# Nanobody swaps against a Fis family transcriptional regulator

Target, a Fis family transcriptional regulator from Burkholderiaceae: MSLENHLALAAVQAGAGGQAQMSCLLRVVYLAWFLRDVIPADVDIELVRQGERVLESCIERAVASRKWALQADELNIVGQILSLHDAQLAAAPSHQYVREWEQLQAFLKSGRASVLDS

Starting nanobody (numbered sequentially): QVQLVESGGGLVQAGGSLRLSCAASGRTYSILYMGWFRQAPGKERDIVAAIRWATGKTYYADSVKGRFTISRDNAKNTVYLQMNSLKPEDTAVYYCNAFLLNLSSSDEYDSWGQGTQVTVSS

Predicted complex (target, then binder):
Amino acid sequence: MSLENHLALAAVQAGAGGQAQMSCLLRVVYLAWFLRDVIPADVDIELVRQGERVLESCIERAVASRKWALQADELNIVGQILSLHDAQLAAAPSHQYVREWEQLQAFLKSGRASVLDS
Amino acid sequence: QVQLVESGGGLVQAGGSLRLSCAASGRTYSILYMGWFRQAPGKERDIVAAIRWATGKTYYADSVKGRFTISRDNAKNTVYLQMNSLKPEDTAVYYCNAFLLNLSSSDEYDSWGQGTQVTVSS
């Protein structure tokens, strides 16, 4: 999981990304929030919201211009979330990871506009 | 697993209109975005339009802005592409695509329809 997440970001950084890498990275962004309680550091929802906005902006630009790329400040935001999620993956038991994944899917079924409530 | 079924392609004169439909079934709650791609002979498959499933926010390629409209019907799990003012350069196979939220790389991150031919004659 951690290697997959970093490879997805590296592919986007190299201009070789696409919709699959966006799905992978959006999963990380959302799970970072759902797994916020598995590490002692508080997870800043604004960092996670920035991650969502950055990836959505990347999709928007890619649709308009075919360039699946993150700008330097955007890479920094997503990289911070990947590092946070690496700590969560190291700390979380497998059953807790699966449980939070299931909670994320239940939220999506609810049809609400954003996982991260604005 | 999400299955996508497309319809609505065909032959049309330049300046004409077509409406494509794509119905999703299966684990549709995993859909983050739905979109339309097209592939002309000898070219790469290009994204044409996308819609964020939860919010309805839409995105368009510059080449189709003002002419194409993507929309959704959440009750039917269906996305539409209304194509107006069609040009010969719009000729391509059009594919429906869904960006999927999945747990791991052993799962699919996207799903594709079979494609539907759109041919715009001069």

Nothing here is measured; all structures and binding effects are computational predictions.

## 1. L100F and L103D

In the binder's CDR3, L100 grazes target S23, while L103 touches target Y97 and W101 and hydrogen-bonds through its backbone to target R27. Is the L100F/L103D mutant a tighter or looser binder than the start?

Prediction: Looser, so both swaps are dropped. F100 makes a backbone bond to target S23, but D103 keeps only the W101 contact. A carboxylate probably suits this aromatic patch poorly.

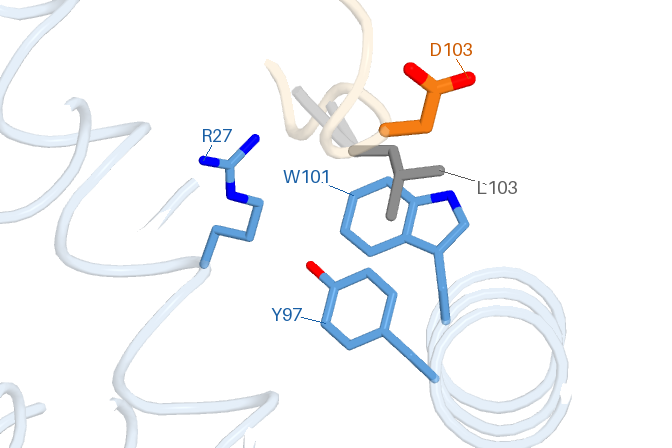
L103D near target R27, Y97 and W101, with the old side chain gray, the new one orange and target residues blue. Only one of the repeated predictions is pictured each time, with dashes for its possible hydrogen bonds; the text counts only contacts that most of the models share.

## 2. L32F and L101T

CDR1's L32 touches target L26; CDR3's L101 nestles among target R27, W101, L104 and L108. What's the likely effect of L32F with L101T?

Prediction: Likely a loss in binding. F32 still meets target L26, but T101 retains only L108. Small, polar threonine probably underfills this largely hydrophobic site.

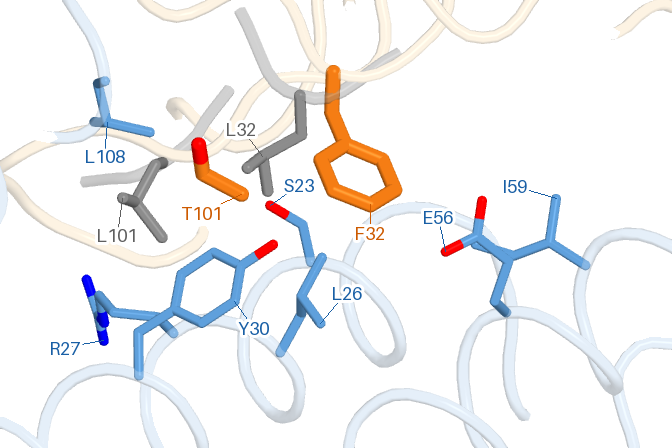
L101T and L32F near target L26, R27 and L108.

## 3. L103K

Binder L103 lies against target Y97 and W101 and bonds to R27. Does L103K alone gain or lose affinity compared with the best design so far, still the start?

Prediction: It loses affinity. K103 touches target W101 and trades the R27 backbone bond for one to Y97. Leucine's uncharged, branched side chain seems to fit better.

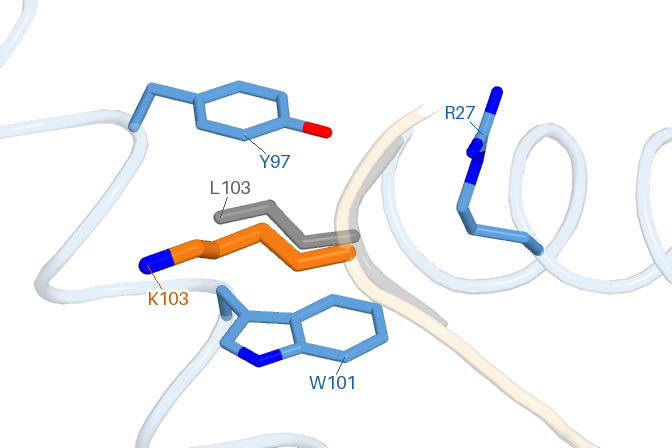
L103K near target R27, Y97 and W101.

## 4. F99V and L103R

CDR3's F99 contacts target Q19 and W68, and L103 borders target Y97 and W101. Does F99V with L103R bind more tightly or more loosely?

Prediction: More loosely. V99 loses target W68, R103 loses target Y97, and framework D46 loses its salt bridge to target R66. New hydrogen bonds from binder N102 and S105 apparently cannot compensate.

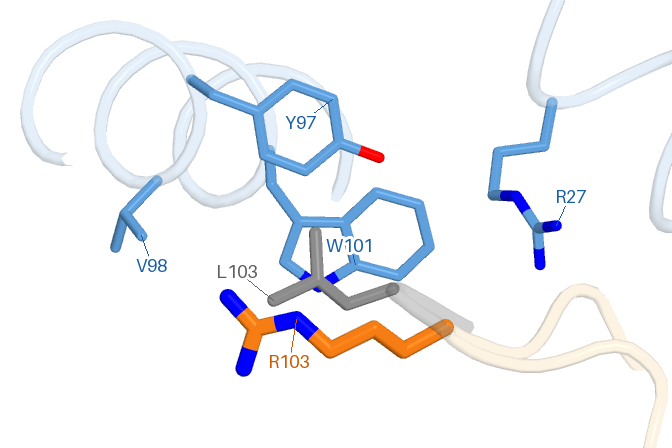
L103R near target R27, Y97 and W101.

## 5. R52S and L103I

CDR2's R52 forms a salt bridge with target E52 and hydrogen-bonds to target Y30 and the A113 backbone; binder L103 touches target Y97 and W101. What should R52S with L103I do?

Prediction: Likely weaken binding. The mutant has no reliable modelled pose, so its contacts are unknown. Serine's lack of charge and reach is one possible cause.

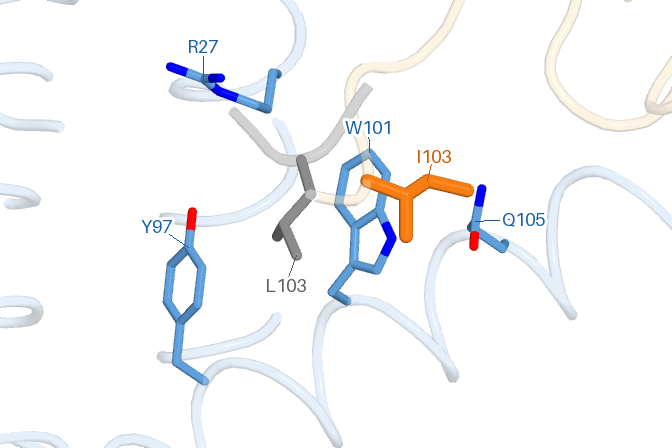
L103I near target R27, Y97 and W101, with the mutant laid onto the earlier design's pose.

## 6. R52Y and S105A

Binder R52 links target Y30, E52 and A113, while CDR3's S105 makes a backbone bond to target E4. Does R52Y with S105A gain or lose affinity?

Prediction: It loses affinity. Y52 only brushes target E56 and I59, and both A105 and binder Y109 lack the former bonds to target E4. Tyrosine probably cannot replace a positive charge beside these glutamates.

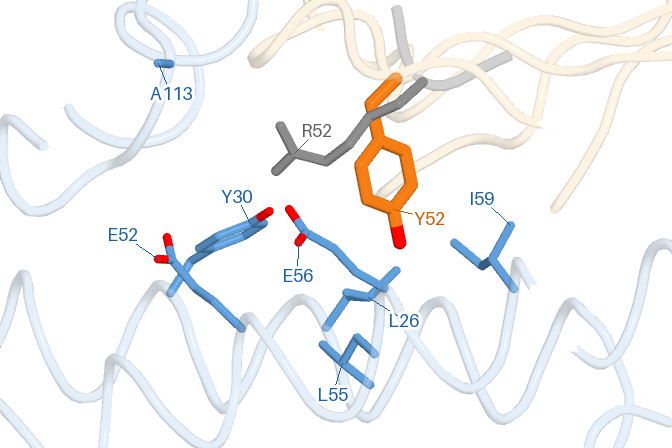
R52Y near target Y30, E52, E56 and I59.

## 7. F99M and N102P

In CDR3, F99 touches target Q19 and W68, while N102 skims target R27 and W101. Is the F99M/N102P mutant tighter or looser than the best design so far?

Prediction: Much tighter, and both swaps carry forward. M99 contacts target Q19, M22, S23 and I59; P102 rests against target R27 and makes a backbone bond to it. Flexible methionine may fit where a ring cannot, and proline may stiffen the loop, but their contributions are not separated.

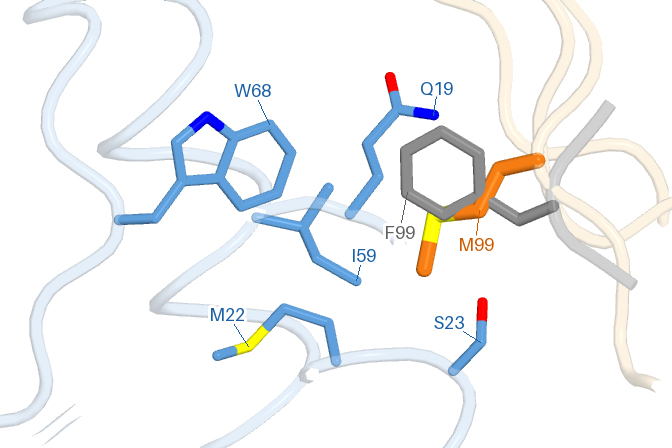
F99M near target Q19, M22, S23, I59 and W68.

## 8. N97T and M99F

CDR3's N97 hydrogen-bonds to target Q19, and M99 reaches target Q19, M22, S23 and I59. What's the likely effect of N97T with M99F?

Prediction: Likely a large loss. T97 drops the hydrogen bond, F99 returns to target Q19 and W68, and binder P102 loses its bond to target R27. This fits a preference for methionine, though T97 may share responsibility.

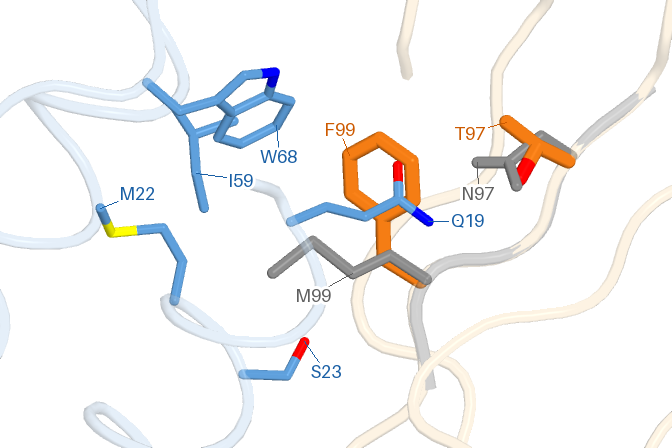
M99F and N97T near target Q19, M22, I59 and W68.

## 9. Y59A

CDR2's Y59 lies against target E60 and V63 and hydrogen-bonds to E60. Does Y59A gain or lose affinity compared with the best design so far?

Prediction: It gains affinity, and the swap is kept. A59 touches both residues without the hydrogen bond, and binder K57 now meets target E60. Removing the ring may let CDR2 settle against this helix.

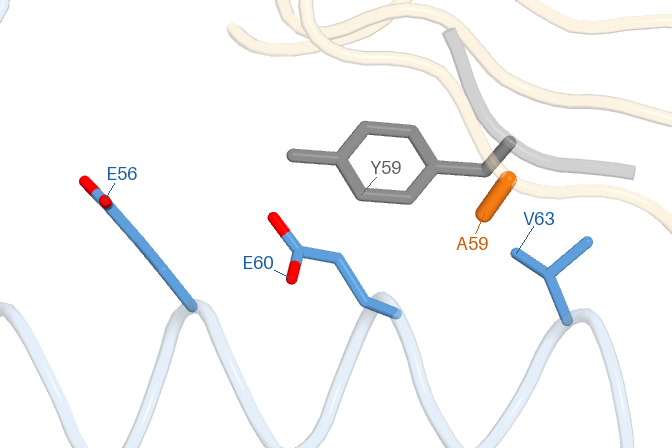
Y59A near target E56, E60 and V63.

## 10. L101F and P102K

Binder L101 now contacts target R27, Y30, L104 and L108, and P102's backbone bonds to target R27. Is the L101F/P102K mutant tighter or looser?

Prediction: Much looser. K102 keeps the bond and adds a salt bridge to target E4, but F101 loses target L104 and binder Y29 leaves target Q105. Poorer fit or a floppier loop may outweigh the new charge pair.

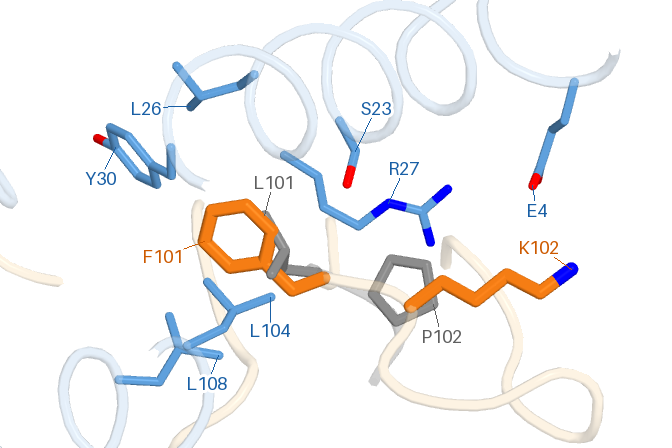
L101F and P102K near target E4, R27, Y30 and L104.

## 11. S30P and P102V

CDR1's S30 hardly reaches target L108, and binder P102 bonds to target R27. What's the likely effect of S30P with P102V?

Prediction: Likely a loss. V102 keeps the backbone bond and P30 meets target Q105, L108 and K109, but binder Y29 gives up interactions with those same residues. Proline may simply displace a useful neighbor.

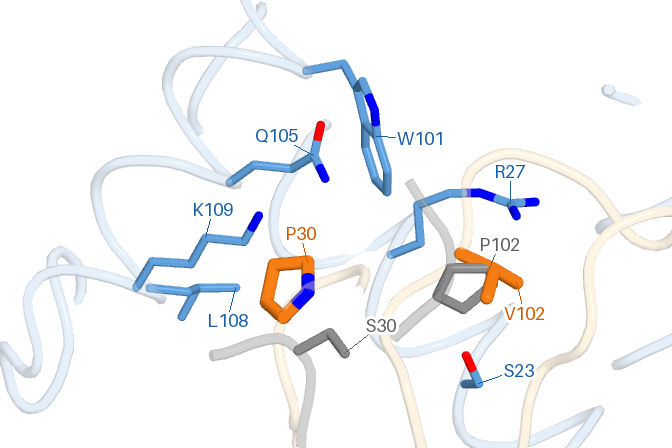
P102V and S30P near target R27, Q105, L108 and K109.

## 12. L32N and L103Y

Binder L32 lightly contacts target S23, L26, Y30 and L108; binder L103 now sits against target L104, Q105 and L108. Does L32N with L103Y gain or lose affinity?

Prediction: It loses a great deal. N32 stays marginal, Y103 moves to target W101, and binder Y29 loses its bond to target Q105 and contact with L108. The ring may be too bulky for leucine's site.

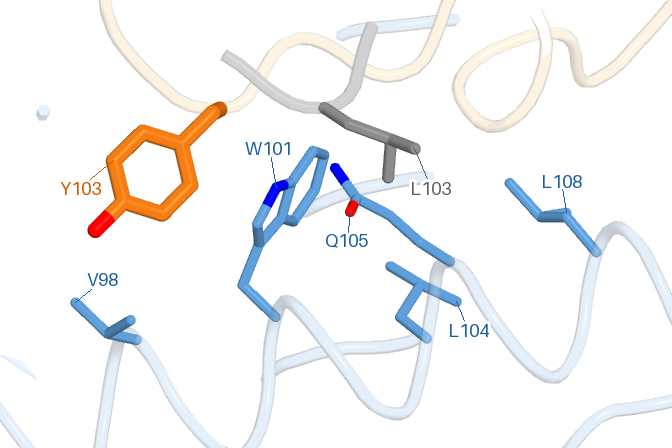
L103Y near target W101, L104, Q105 and L108.

## 13. A59G and M99N

Binder A59 touches target E60 and V63, and M99 spans target Q19, M22, S23 and I59. Is the A59G/M99N mutant tighter or looser?

Prediction: Much looser. G59 scarcely reaches target V63. N99 hydrogen-bonds to target S23 but abandons M22 and I59. Both swaps remove nonpolar surface, a plausible cause.

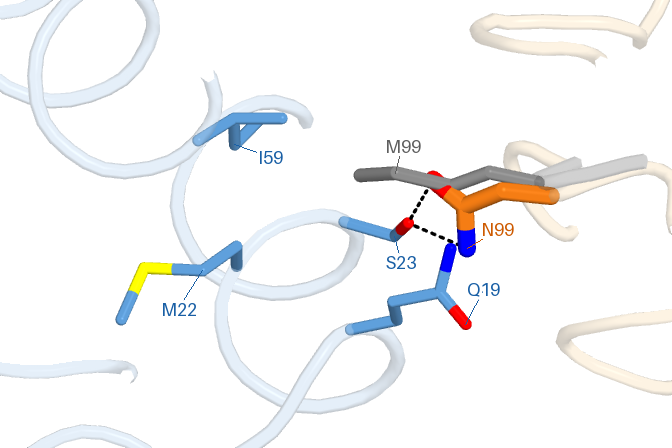
M99N near target Q19, M22, S23 and I59.

## 14. L100Y

Binder L100 now hydrogen-bonds to target S23 through its backbone. What's the likely effect of L100Y?

Prediction: Likely a large loss. Y100 keeps that bond, and the contacts do not explain the result.

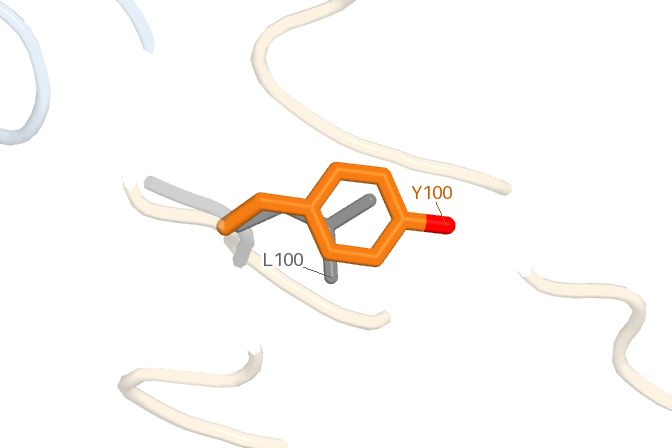
L100Y, with no target residue close enough to be drawn.

## 15. Y33N

CDR1's Y33 leans against target I59. Does Y33N gain or lose affinity?

Prediction: It loses affinity. N33 hardly reaches target I59, and binder A59 loses contact with target E60. Asparagine is probably too short and polar to cover the isoleucine.

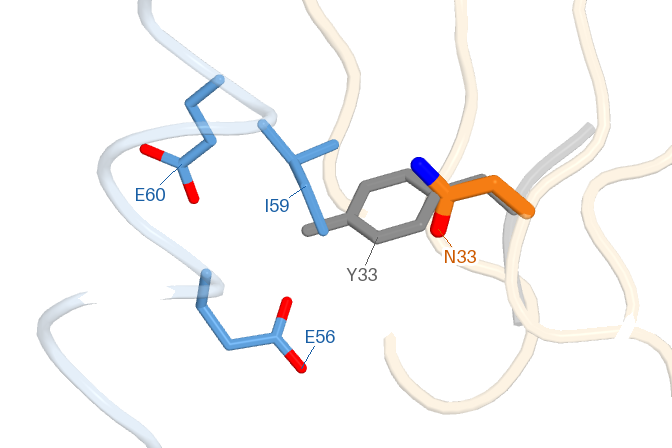
Y33N near target E56, I59 and E60.

## 16. Y29S and L103F

CDR1's Y29 covers target Q105, L108 and K109 and hydrogen-bonds to Q105; binder L103 adjoins target L104, Q105 and L108. Is the Y29S/L103F mutant tighter or looser?

Prediction: Looser. S29 retains only target K109, F103 shifts to target Y97, V98 and W101, and binder L101 loses target Y30 and L108. Uncovering L108 probably costs hydrophobic contact.

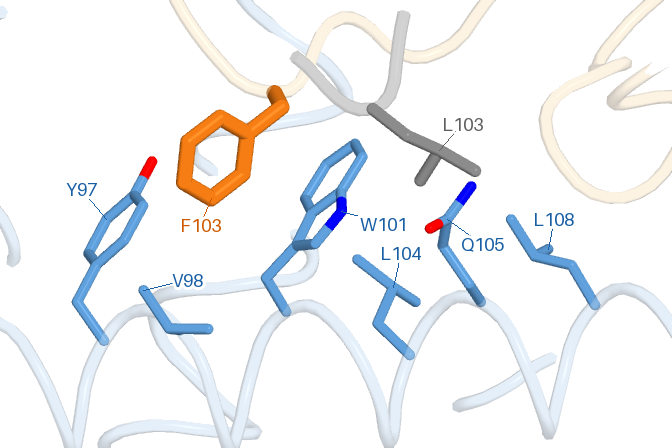
L103F near target Y97, V98, W101 and L108.

## 17. A59P and Y109P

Binder A59 meets target E60 and V63; CDR3's Y109 covers target A20, S23 and C24 and hydrogen-bonds to E4. What's the likely effect of A59P with Y109P?

Prediction: Likely a loss. P59 preserves its contacts, whereas P109 has only target A20 and a backbone bond to S23. Binder P102 also loses its bond to target R27. Tyrosine's ring and hydroxyl are probably both missed.

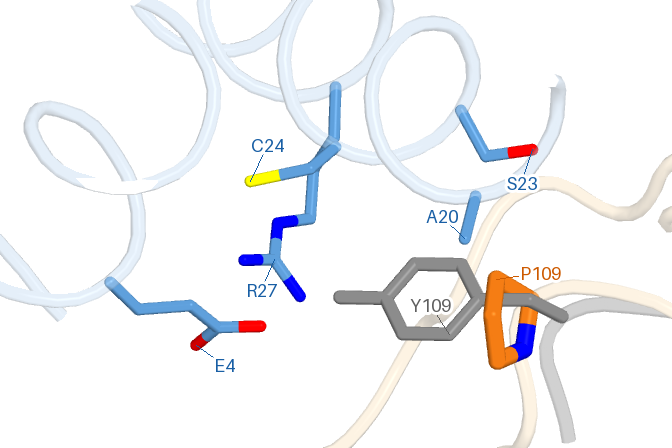
Y109P near target E4, A20, S23 and C24.

## 18. S30L and W53L

Binder S30 grazes target L108, and CDR2's W53 has no consistent target contact. Does S30L with W53L gain or lose affinity compared with the best design so far?

Prediction: It gains affinity, and both swaps are kept. Neither leucine engages the target appreciably. Binder Y33 gains a hydrogen bond to target E60 while binder Y29 leaves target Q105, so the contacts offer no clear explanation.

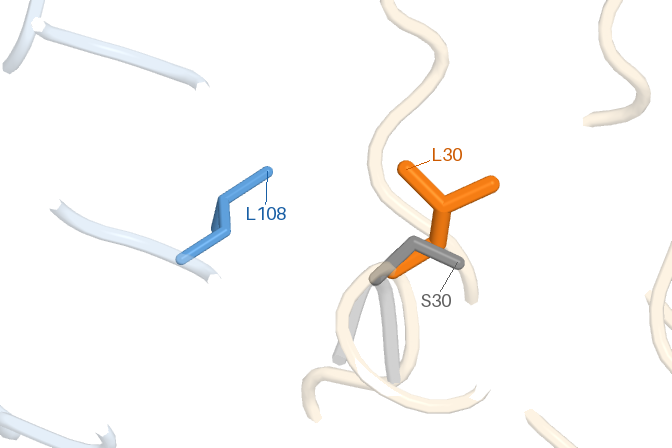
S30L near target L108.

## What this target wants

The best design overall carries S30L, W53L, Y59A, F99M and N102P. It has a confidently modelled interface and is predicted to bind far better than the start.

Final nanobody: QVQLVESGGGLVQAGGSLRLSCAASGRTYLILYMGWFRQAPGKERDIVAAIRLATGKTAYADSVKGRFTISRDNAKNTVYLQMNSLKPEDTAVYYCNAMLLPLSSSDEYDSWGQGTQVTVSS

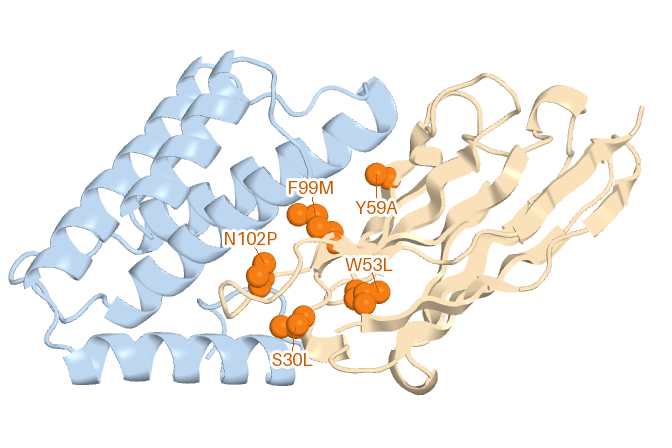
The final complex, with the target pale blue, the binder pale orange and side chains that differ from the start as orange spheres.

The predictions favor a closely fitted, largely nonpolar CDR3: flexible methionine at 99 against target M22 and I59, leucines at 101 and 103 against target L104 and L108, and proline at 102 beside target R27. Binder N97 and Y109 add hydrogen bonds to target Q19 and to E4 and R27, respectively.

Elsewhere, they favor tyrosines at 29 and 33 covering target L108 and I59, and small alanine at 59 beside target V63. Complementary charges complete the modelled interface: binder R52, K57 and D46 pair with target E56, E60 and R66.

They disfavor lysine at 103, asparagine at 33 and tyrosine at 59 or 100, each shown by a single swap. Paired swaps suggest, less firmly, avoiding other charges or rings at 103, short side chains at 99, and any replacement of R52, L101 or Y109 that sacrifices their contacts.